The target is a Suppressor of fused-like domain-containing protein from Pseudomonas.

Target sequence: MTIPSEQCKAVAKHTLKIFGGELKVQAYYDDFKSLSIDLLTTRDSLHVGVKSIGTIGLSEIPLFDEDGEEFPTRIELCAGALTEEIFWENALASATFFIRKRQRAVMPGDVIAGIFNDYFKSPKMPHIYLTIPFMWNDSYFPQLVFSSLKINWLQCIAIYEEERLFIEKFGGDAFDDLLSDQEINTLDWNRLPVDFSRIN

Starting binder sequence: MQEKLVKALERLAEFARELGLDGEFEYMLEGAITLGADDIEEAEEAKERLLREVERARDYTPEQKRRLKERIEREFEELIREAR

In silico complex, binder last:
């Protein structure tokens, strides 16, 4: 067992305070075992049968903007899922490895394409959409300030290809409005895509 | 206190393996290490979390729960005593 960094301890305490419940931590590895990420999970705190998943350590990696300048904030990822959906931890880890390998800043509104293709032959929702966390603490996931670092959380939700295309054309804010207005259950792996005919 | 906590939790992991209980309990122990404990209050909180999780475990026999809880109490009593 390895002693965590002080930053990882702070991330874990912050995450647990927001998620609630009792934590477990497990390491996940990329295909070559060259990278790892610890995932913190809690169960049944939001709802019976629902787990909350958060990354511990992505925020130790500097990310860069299009101009090659270090982005002023760091990130961790989070997701809600049904407890029986064991693929979600692997999907979240894969998203982490994608971000870490590119070291390109990600923001609310970004999409990581095709993550779920590694876990299903033809998933209805193959992509991860990154947004401001809305499932915990009355839709408020506070920033963590650790020394001089500012750490934000991005929530991962699964989306359809046609939703990815809509986001590409109209932006994440427009898509977030559709999700909210139509009361889309983002935990439902079998949900229908957003109805684009009702754009206001 | 962090180094002593890790040593105590490593002994608990070994004990759990001797009982044949090395799956989910090891993830609970990794959780305790990840949170850490900087003072006695946090060590007490870590102990209480582990005791609750052992009690909730559906796959453990009553005897396994009893033995594991007794060992958790002993390891944390020693840890806390050394911190004073």
């Amino acid at each position: 067992m390895t002693i965590p960094s002080e930053q990882c301890k702070a991330v874990a305490k912050h995450t647990l305070k927001i998620f609630g419940g009792e934590l477990k931590v497990q390491a996940y590895y990329d295909d070559f075992k060259s990278l790892s990420i610890d995932l913190l999970t809690t169960r049944d705190s939001l709802h019976v049968g629902v787990k909350s998943i958060g990354t511990i350590g992505l925020s130790e990696i500097p990310l860069f903007d299009e101009d090659g300048e270090e982005f002023p904030t760091r990130i961790e990822l989070c997701a809600g899922a049904l407890t029986e959906e064991i693929f979600w931890e692997n999907a979240l880890a894969s998203a982490t490895f994608f971000i870490r390998k590119r070291q390109r800043a990600v923001m609310p509104g970004d999409v990581i394409a095709g993550i779920f293709n590694d876990y299903f032959k033809s998933p209805k929702m193959p992509h991860i959409y990154l947004t401001i966390p809305f499932m915990w603490n009355d839709s408020y996931f506070p920033q963590l300030v650790f020394s001089s670092l500012k750490i934000n959380w991005l929530q991962c939700i699964a989306i359809y290809e046609e939703e990815r295309l809509f986001i590409e054309k109209f932006g994440g804010d427009a898509f977030d409005d559709l999700l909210s207005d139509q009361e889309i259950n983002t935990l439902d792996w079998n949900r229908l895509p957003v109805d684009f005919s009702r754009i206001n | 206190m962090q180094e002593k906590l890790v040593k105590a939790l490593e002994r608990l992991a070994e004990f759990a393996r001797e009982l044949g209980l090395d799956g989910e309990f090891e993830y609970m122990l990794e959780g305790a290490i990840t949170l850490g404990a900087d003072d006695i209050e946090e060590a007490e909180e870590a102990k209480e979390r582990l005791l609750r999780e052992v009690e909730r475990a559906r796959d453990y026999t009553p005897e396994q729960k009893r033995r594991l809880k007794e060992r958790i109490e002993r390891e944390f009593e020693e840890l806390i005593r050394e911190a004073r």

Every structure and outcome here is a computed prediction, and none is measured.

## Candidate 1: M28→Q

Does the binder mutation M28→Q leave the target held more firmly than the starting design does? Yes, more firmly, the prediction says. In the binder's second helix, glutamine rests against target K24 just as methionine does, and binder R49 gains a hydrogen bond to the backbone of target G21. A polar amide may be a better neighbour for the charged lysine. This candidate becomes the current lead.

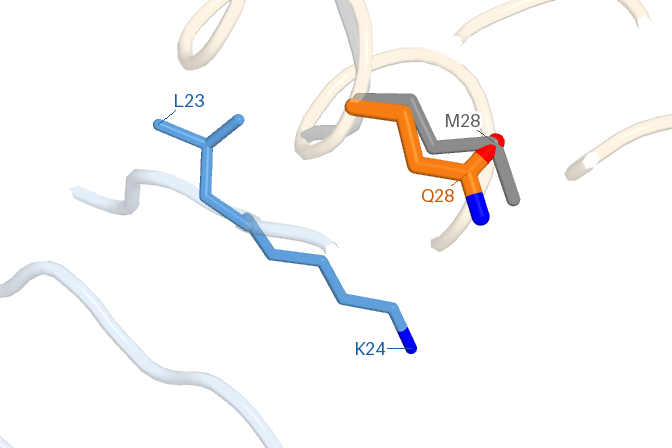
M28→Q beside target L23 and K24, with the old side chain gray, the new one orange and target residues blue. Dashes in these pictures mark polar contacts in a single prediction; the description keeps to bonds found in a majority of the models.

## Candidate 2: R52→Y

Does R52→Y compromise binding? Yes, predicted binding is badly compromised. R52, in the binder's third helix, forms a salt bridge with target E22, whereas the tyrosine variant cannot be placed reliably on the target. Losing the positive charge opposite this acidic loop residue is a likely cause.

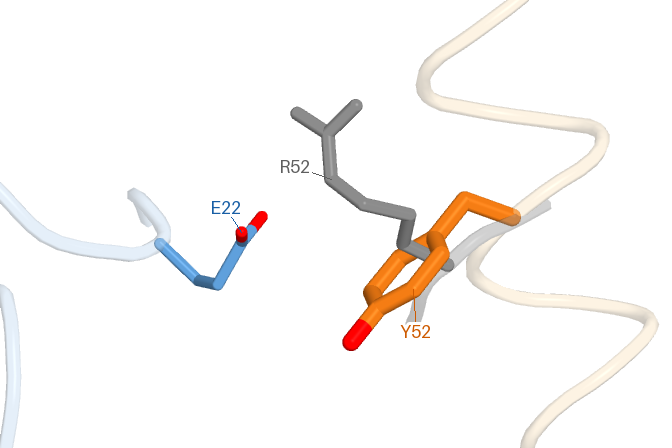
R52→Y beside target E22.

## Candidate 3: V6→Y/L35→M

If V6→Y/L35→M were the only difference from the current lead, would binding stay the same? No, it is predicted to decrease. Binder position 6, in the first helix, shifts from target M1 to I3, while binder Q2 and E3 lose touch with I3. Methionine at 35 keeps leucine's target partners, A12, K13, L16 and L23, but binder R49 loses its hydrogen bond to target G21. Either mutation could be responsible.

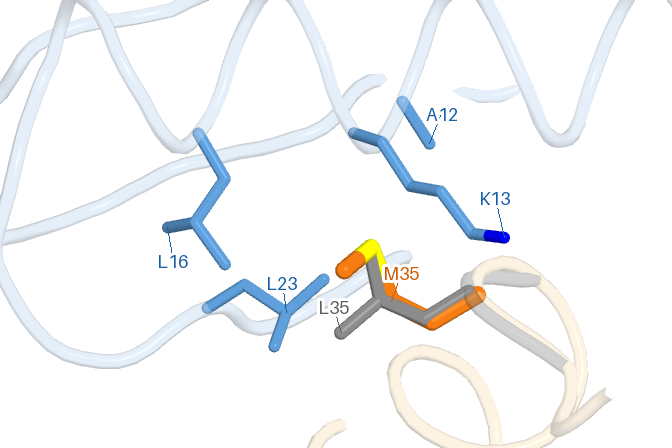
L35→M among target A12, K13, L16 and L23.

## Candidate 4: Y27→E/E53→R

Is binding lost with Y27→E/E53→R? Yes, modelled binding declines sharply. Binder Y27 lies along a target strand, against K24 and Q26, with a hydrogen bond to Q26 and a backbone-to-backbone one to V25. Glutamate hardly reaches these residues.

Arginine at 53 removes a like-charge pairing with target E22 and hydrogen bonds to the backbone of target L23, but sits near the positive target K24. Binder R49 also loses its salt bridge to E22. Both the loosened strand contact and the new repulsion may contribute.

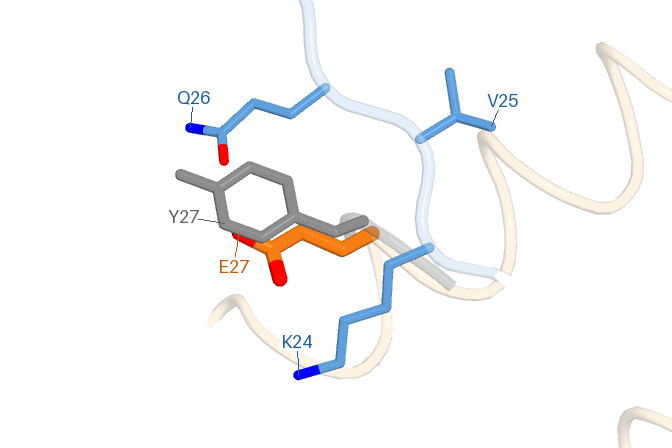
Y27→E beside target K24, V25 and Q26.

## Candidate 5: E10→S

What verdict would you give E10→S? Neutral: predicted binding is about flat. E10, in the binder's first helix, leans on target M1, which the shorter serine only grazes. Binder V6 picks up target T2 and I3 as binder Q2 lets go of I3, so the changes may cancel. The current lead keeps E10.

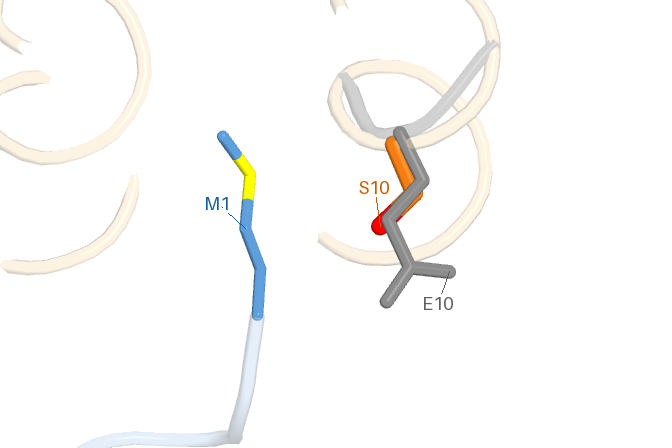
E10→S beside target M1.

## Candidate 6: G31→R

Would you expect G31→R to hold the target more firmly than the current lead does? No, the predicted hold is far weaker. G31, in the binder's second helix, only brushes target L23 and V25, and with arginine no dependable bound arrangement emerges. The helix probably passes too close to the target here to fit a large side chain.

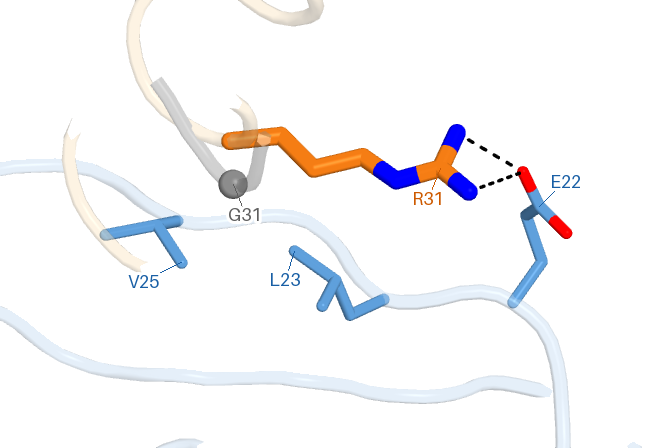
G31→R near target E22, L23 and V25.

## Candidate 7: G31→I

Can you tell whether G31→I compromises binding? It does, severely, in the prediction. Glycine's light touch on target L23 and V25 gives way to a complex with no trustworthy placement. Since isoleucine is uncharged, bulk looks like the problem it shares with arginine.

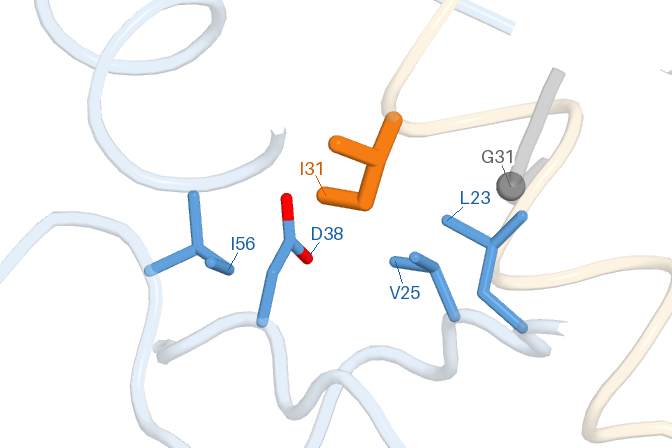
G31→I, laid onto the current lead's pose, near target L23, V25, D38 and I56.

## Candidate 8: G31→V/R52→Q

With only G31→V/R52→Q changed, would binding remain the same? No, it is computed to fall steeply. The binder finds no convincing position, so its new contacts cannot be read. Valine adds bulk near target L23 and V25, and glutamine removes a charge that pairs with target E22. Either might be enough to do harm.

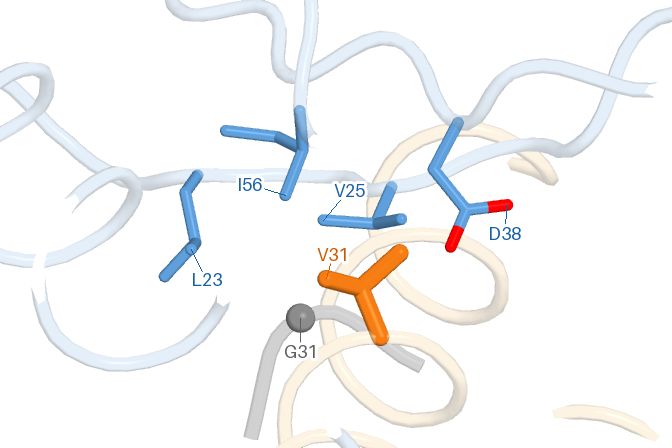
G31→V, laid onto the current lead's pose, near target L23, V25, D38 and I56.

## Candidate 9: I33→L/T34→F

Is binding lost with I33→L/T34→F? No, the prediction is a gain. Binder T34 touches only target V25, while phenylalanine reaches from the second helix to target P4, C8, A12, V25, D38 and I56. Leucine at 33 keeps target M1 and adds P4, and binder V6 and L9 gain target I3 and M1, respectively.

The ring plausibly fills a largely nonpolar pocket between the target's helix and strands, although this candidate alone cannot divide the credit. Both mutations join Q28 in the current lead.

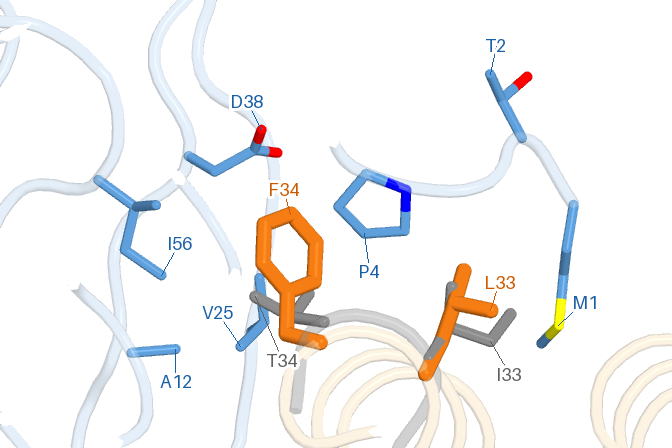
I33→L/T34→F among target M1, T2, P4, A12, V25, D38 and I56.

## Candidate 10: L29→Y

How would you judge L29→Y? Very unfavourable: predicted binding goes far down. Binder L29 scarcely meets target M1, whereas tyrosine presses against it. Meanwhile binder E10 loses its hydrogen bond to the M1 backbone, binder Q28 leaves target K24, and binder R49 loses its salt bridge to target E22. The larger ring may shift the binder, so that a local gain costs contacts elsewhere.

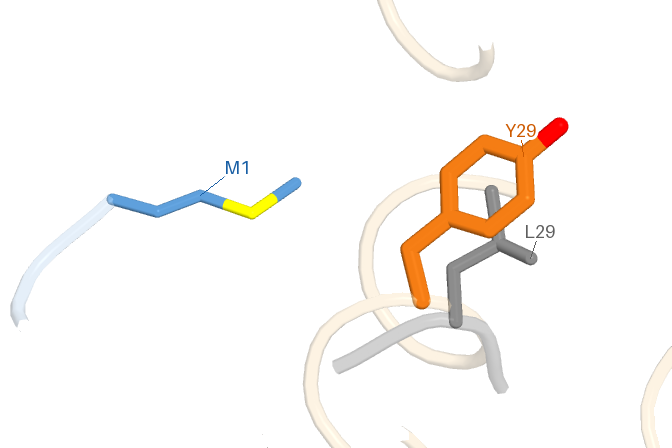
L29→Y beside target M1.

## Candidate 11: E30→Y

Does E30→Y give a firmer hold than the current lead has? No, the modelled hold is about as firm. Tyrosine keeps glutamate's contact with target V25 and adds packing and a hydrogen bond with target D38. Binder L35 trades packing against target K13 for a backbone hydrogen bond to it. The contacts do not explain the lack of benefit, and E30 stays.

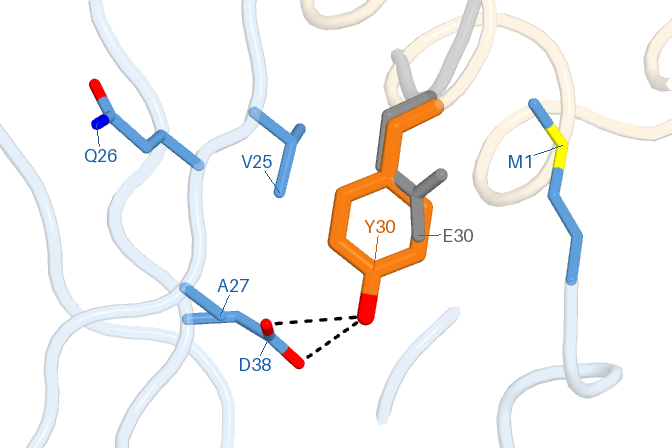
E30→Y near target M1, V25, Q26, A27 and D38.

## Candidate 12: Q28→W

Does Q28→W compromise binding? Yes, expected binding suffers greatly. Glutamine lies against target K24, but tryptophan settles on target E22, and binder R52 loses its salt bridge there. The bulky ring seems to disturb that charge pair, which fits the result for R52→Y.

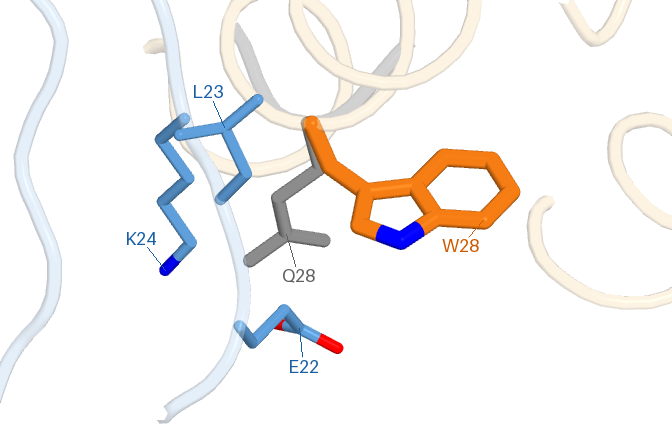
Q28→W beside target E22, L23 and K24.

## Candidate 13: L35→I

If L35→I were the sole change, would binding stay the same? No, it is predicted to increase. Isoleucine keeps leucine's nonpolar target partners, L16 and L23, and releases target K13. Target K9 gains a salt bridge with binder D38 and a hydrogen bond with binder Q2, though that aspartate also nears the acidic target E6. The differently branched side chain may let the binder settle better against the target's helix. I35 is carried into the current lead.

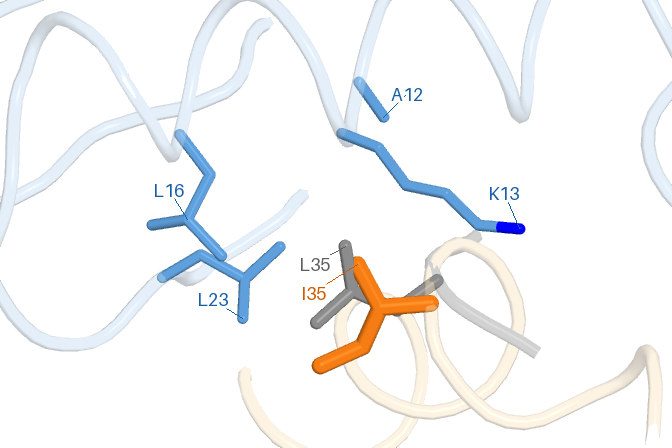
L35→I among target A12, K13, L16 and L23.

## Candidate 14: F34→L/R56→M

Is binding lost with F34→L/R56→M? Yes, computed binding declines steeply. Leucine keeps the ring's partners except target D38. Binder R56 only skims target E22, and methionine there makes no lasting contact. The hydrogen bonds from binder Q2 to target K9 and from binder R49 to target G21 disappear. Leucine may underfill the pocket, but losing a positive charge near E22 could also matter.

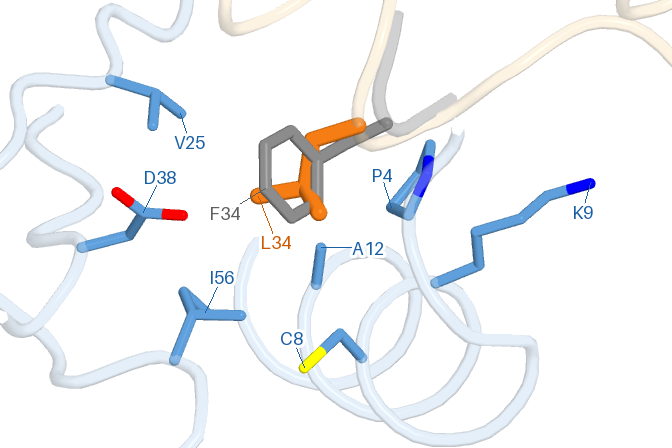
F34→L among target P4, C8, K9, A12, V25, D38 and I56.

## Candidate 15: L33→R

What is your verdict on L33→R? Unfavourable: predicted binding goes down. Arginine retains leucine's contact with target P4 and adds a hydrogen bond to the backbone of target T2, so the contacts alone do not explain the drop. Partly shielding a charge from water may cost more than the bond repays.

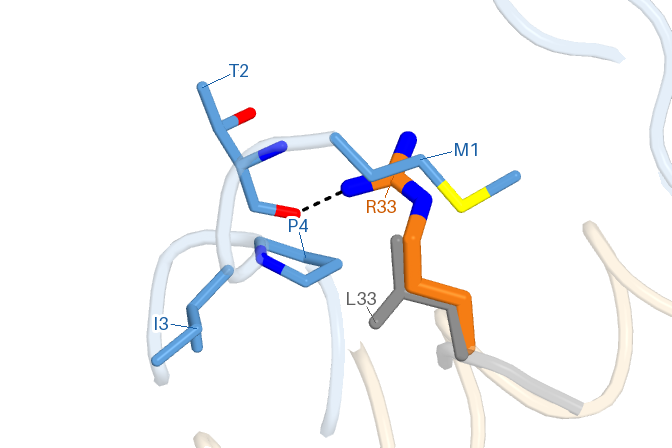
L33→R beside target M1, T2, I3 and P4.

## Candidate 16: G31→V

Does G31→V alone leave the target bound more firmly than the current lead does? No, far less firmly, according to the prediction. Where glycine skims target L23 and V25, valine pushes against L23 and K24. Binder Y27 loses its backbone hydrogen bond with target V25, while binder Q28 and I35 part from target K24 and L23, respectively. Even this modest side chain appears to wedge the helix away from the strand.

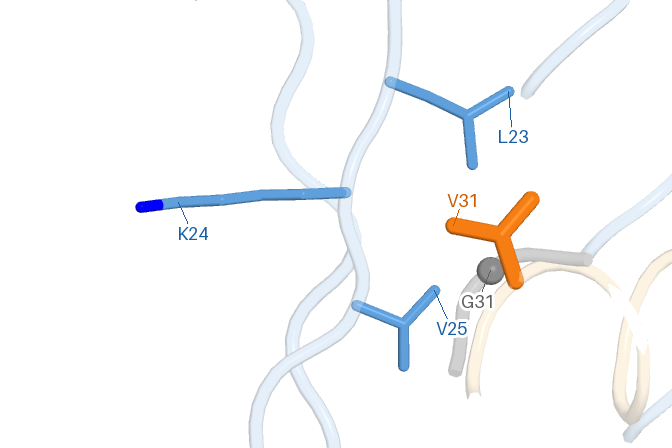
G31→V beside target L23, K24 and V25.

## Candidate 17: F34→Q

Would you say F34→Q compromises binding? Yes, modelled binding is much weaker. Glutamine keeps target V25 and I56 and hydrogen bonds to target D38, but gives up target P4, C8 and A12. This single mutation shows that F34 matters in its own right, probably because a polar bond cannot replace the ring's broad nonpolar packing.

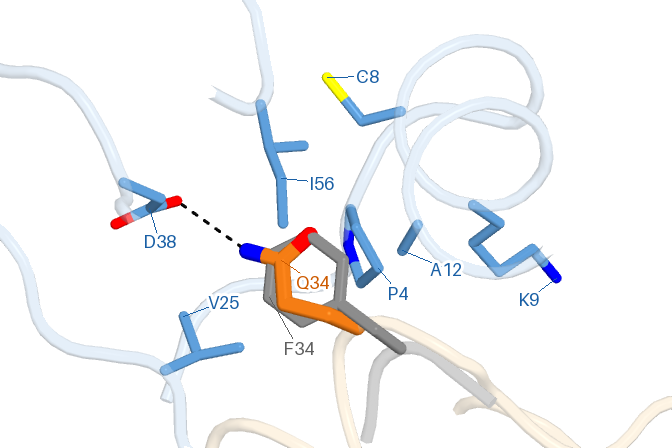
F34→Q among target P4, C8, K9, A12, V25, D38 and I56.

## What the target wants

The best design carries M28→Q/I33→L/T34→F/L35→I and is predicted to bind far better than the starting binder, with a confidently modelled interface.

Final binder sequence: MQEKLVKALERLAEFARELGLDGEFEYQLEGALFIGADDIEEAEEAKERLLREVERARDYTPEQKRRLKERIEREFEELIREAR

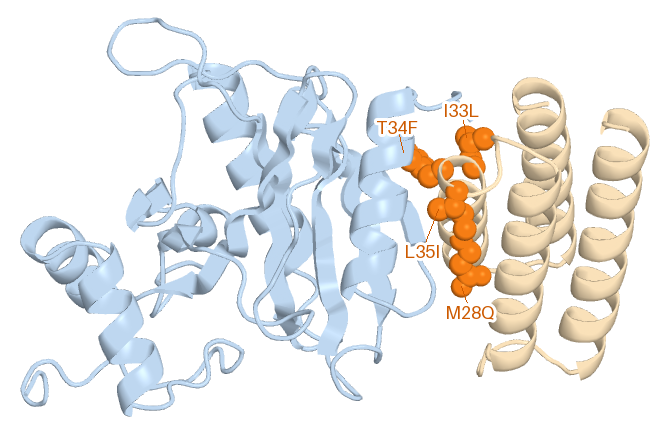
The whole final complex, with the target pale blue, the binder pale orange and the side chains that differ from the start as orange spheres.

The predictions favour a binder whose second helix fits closely against the target. It needs phenylalanine at 34 for the pocket around target P4, C8, A12, V25 and I56, and glycine at 31, apparently so that binder Y27 can lie along target K24 to Q26. Aliphatic side chains suit the flanks, with leucine at 33 on target P4 and isoleucine at 35 on target L16 and L23. Glutamine at 28 suits target K24.

Around this core, the predictions favour complementary charges: binder R49 and R52 facing target E22, and binder E24, D38 and E42 facing the target's lysines. They argue against added bulk at 31, large rings at 28 or 29, arginine at 33, a smaller or polar residue at 34, and loss of the charge at 52. A new contact is no guarantee of better predicted binding, especially when it displaces those already in place.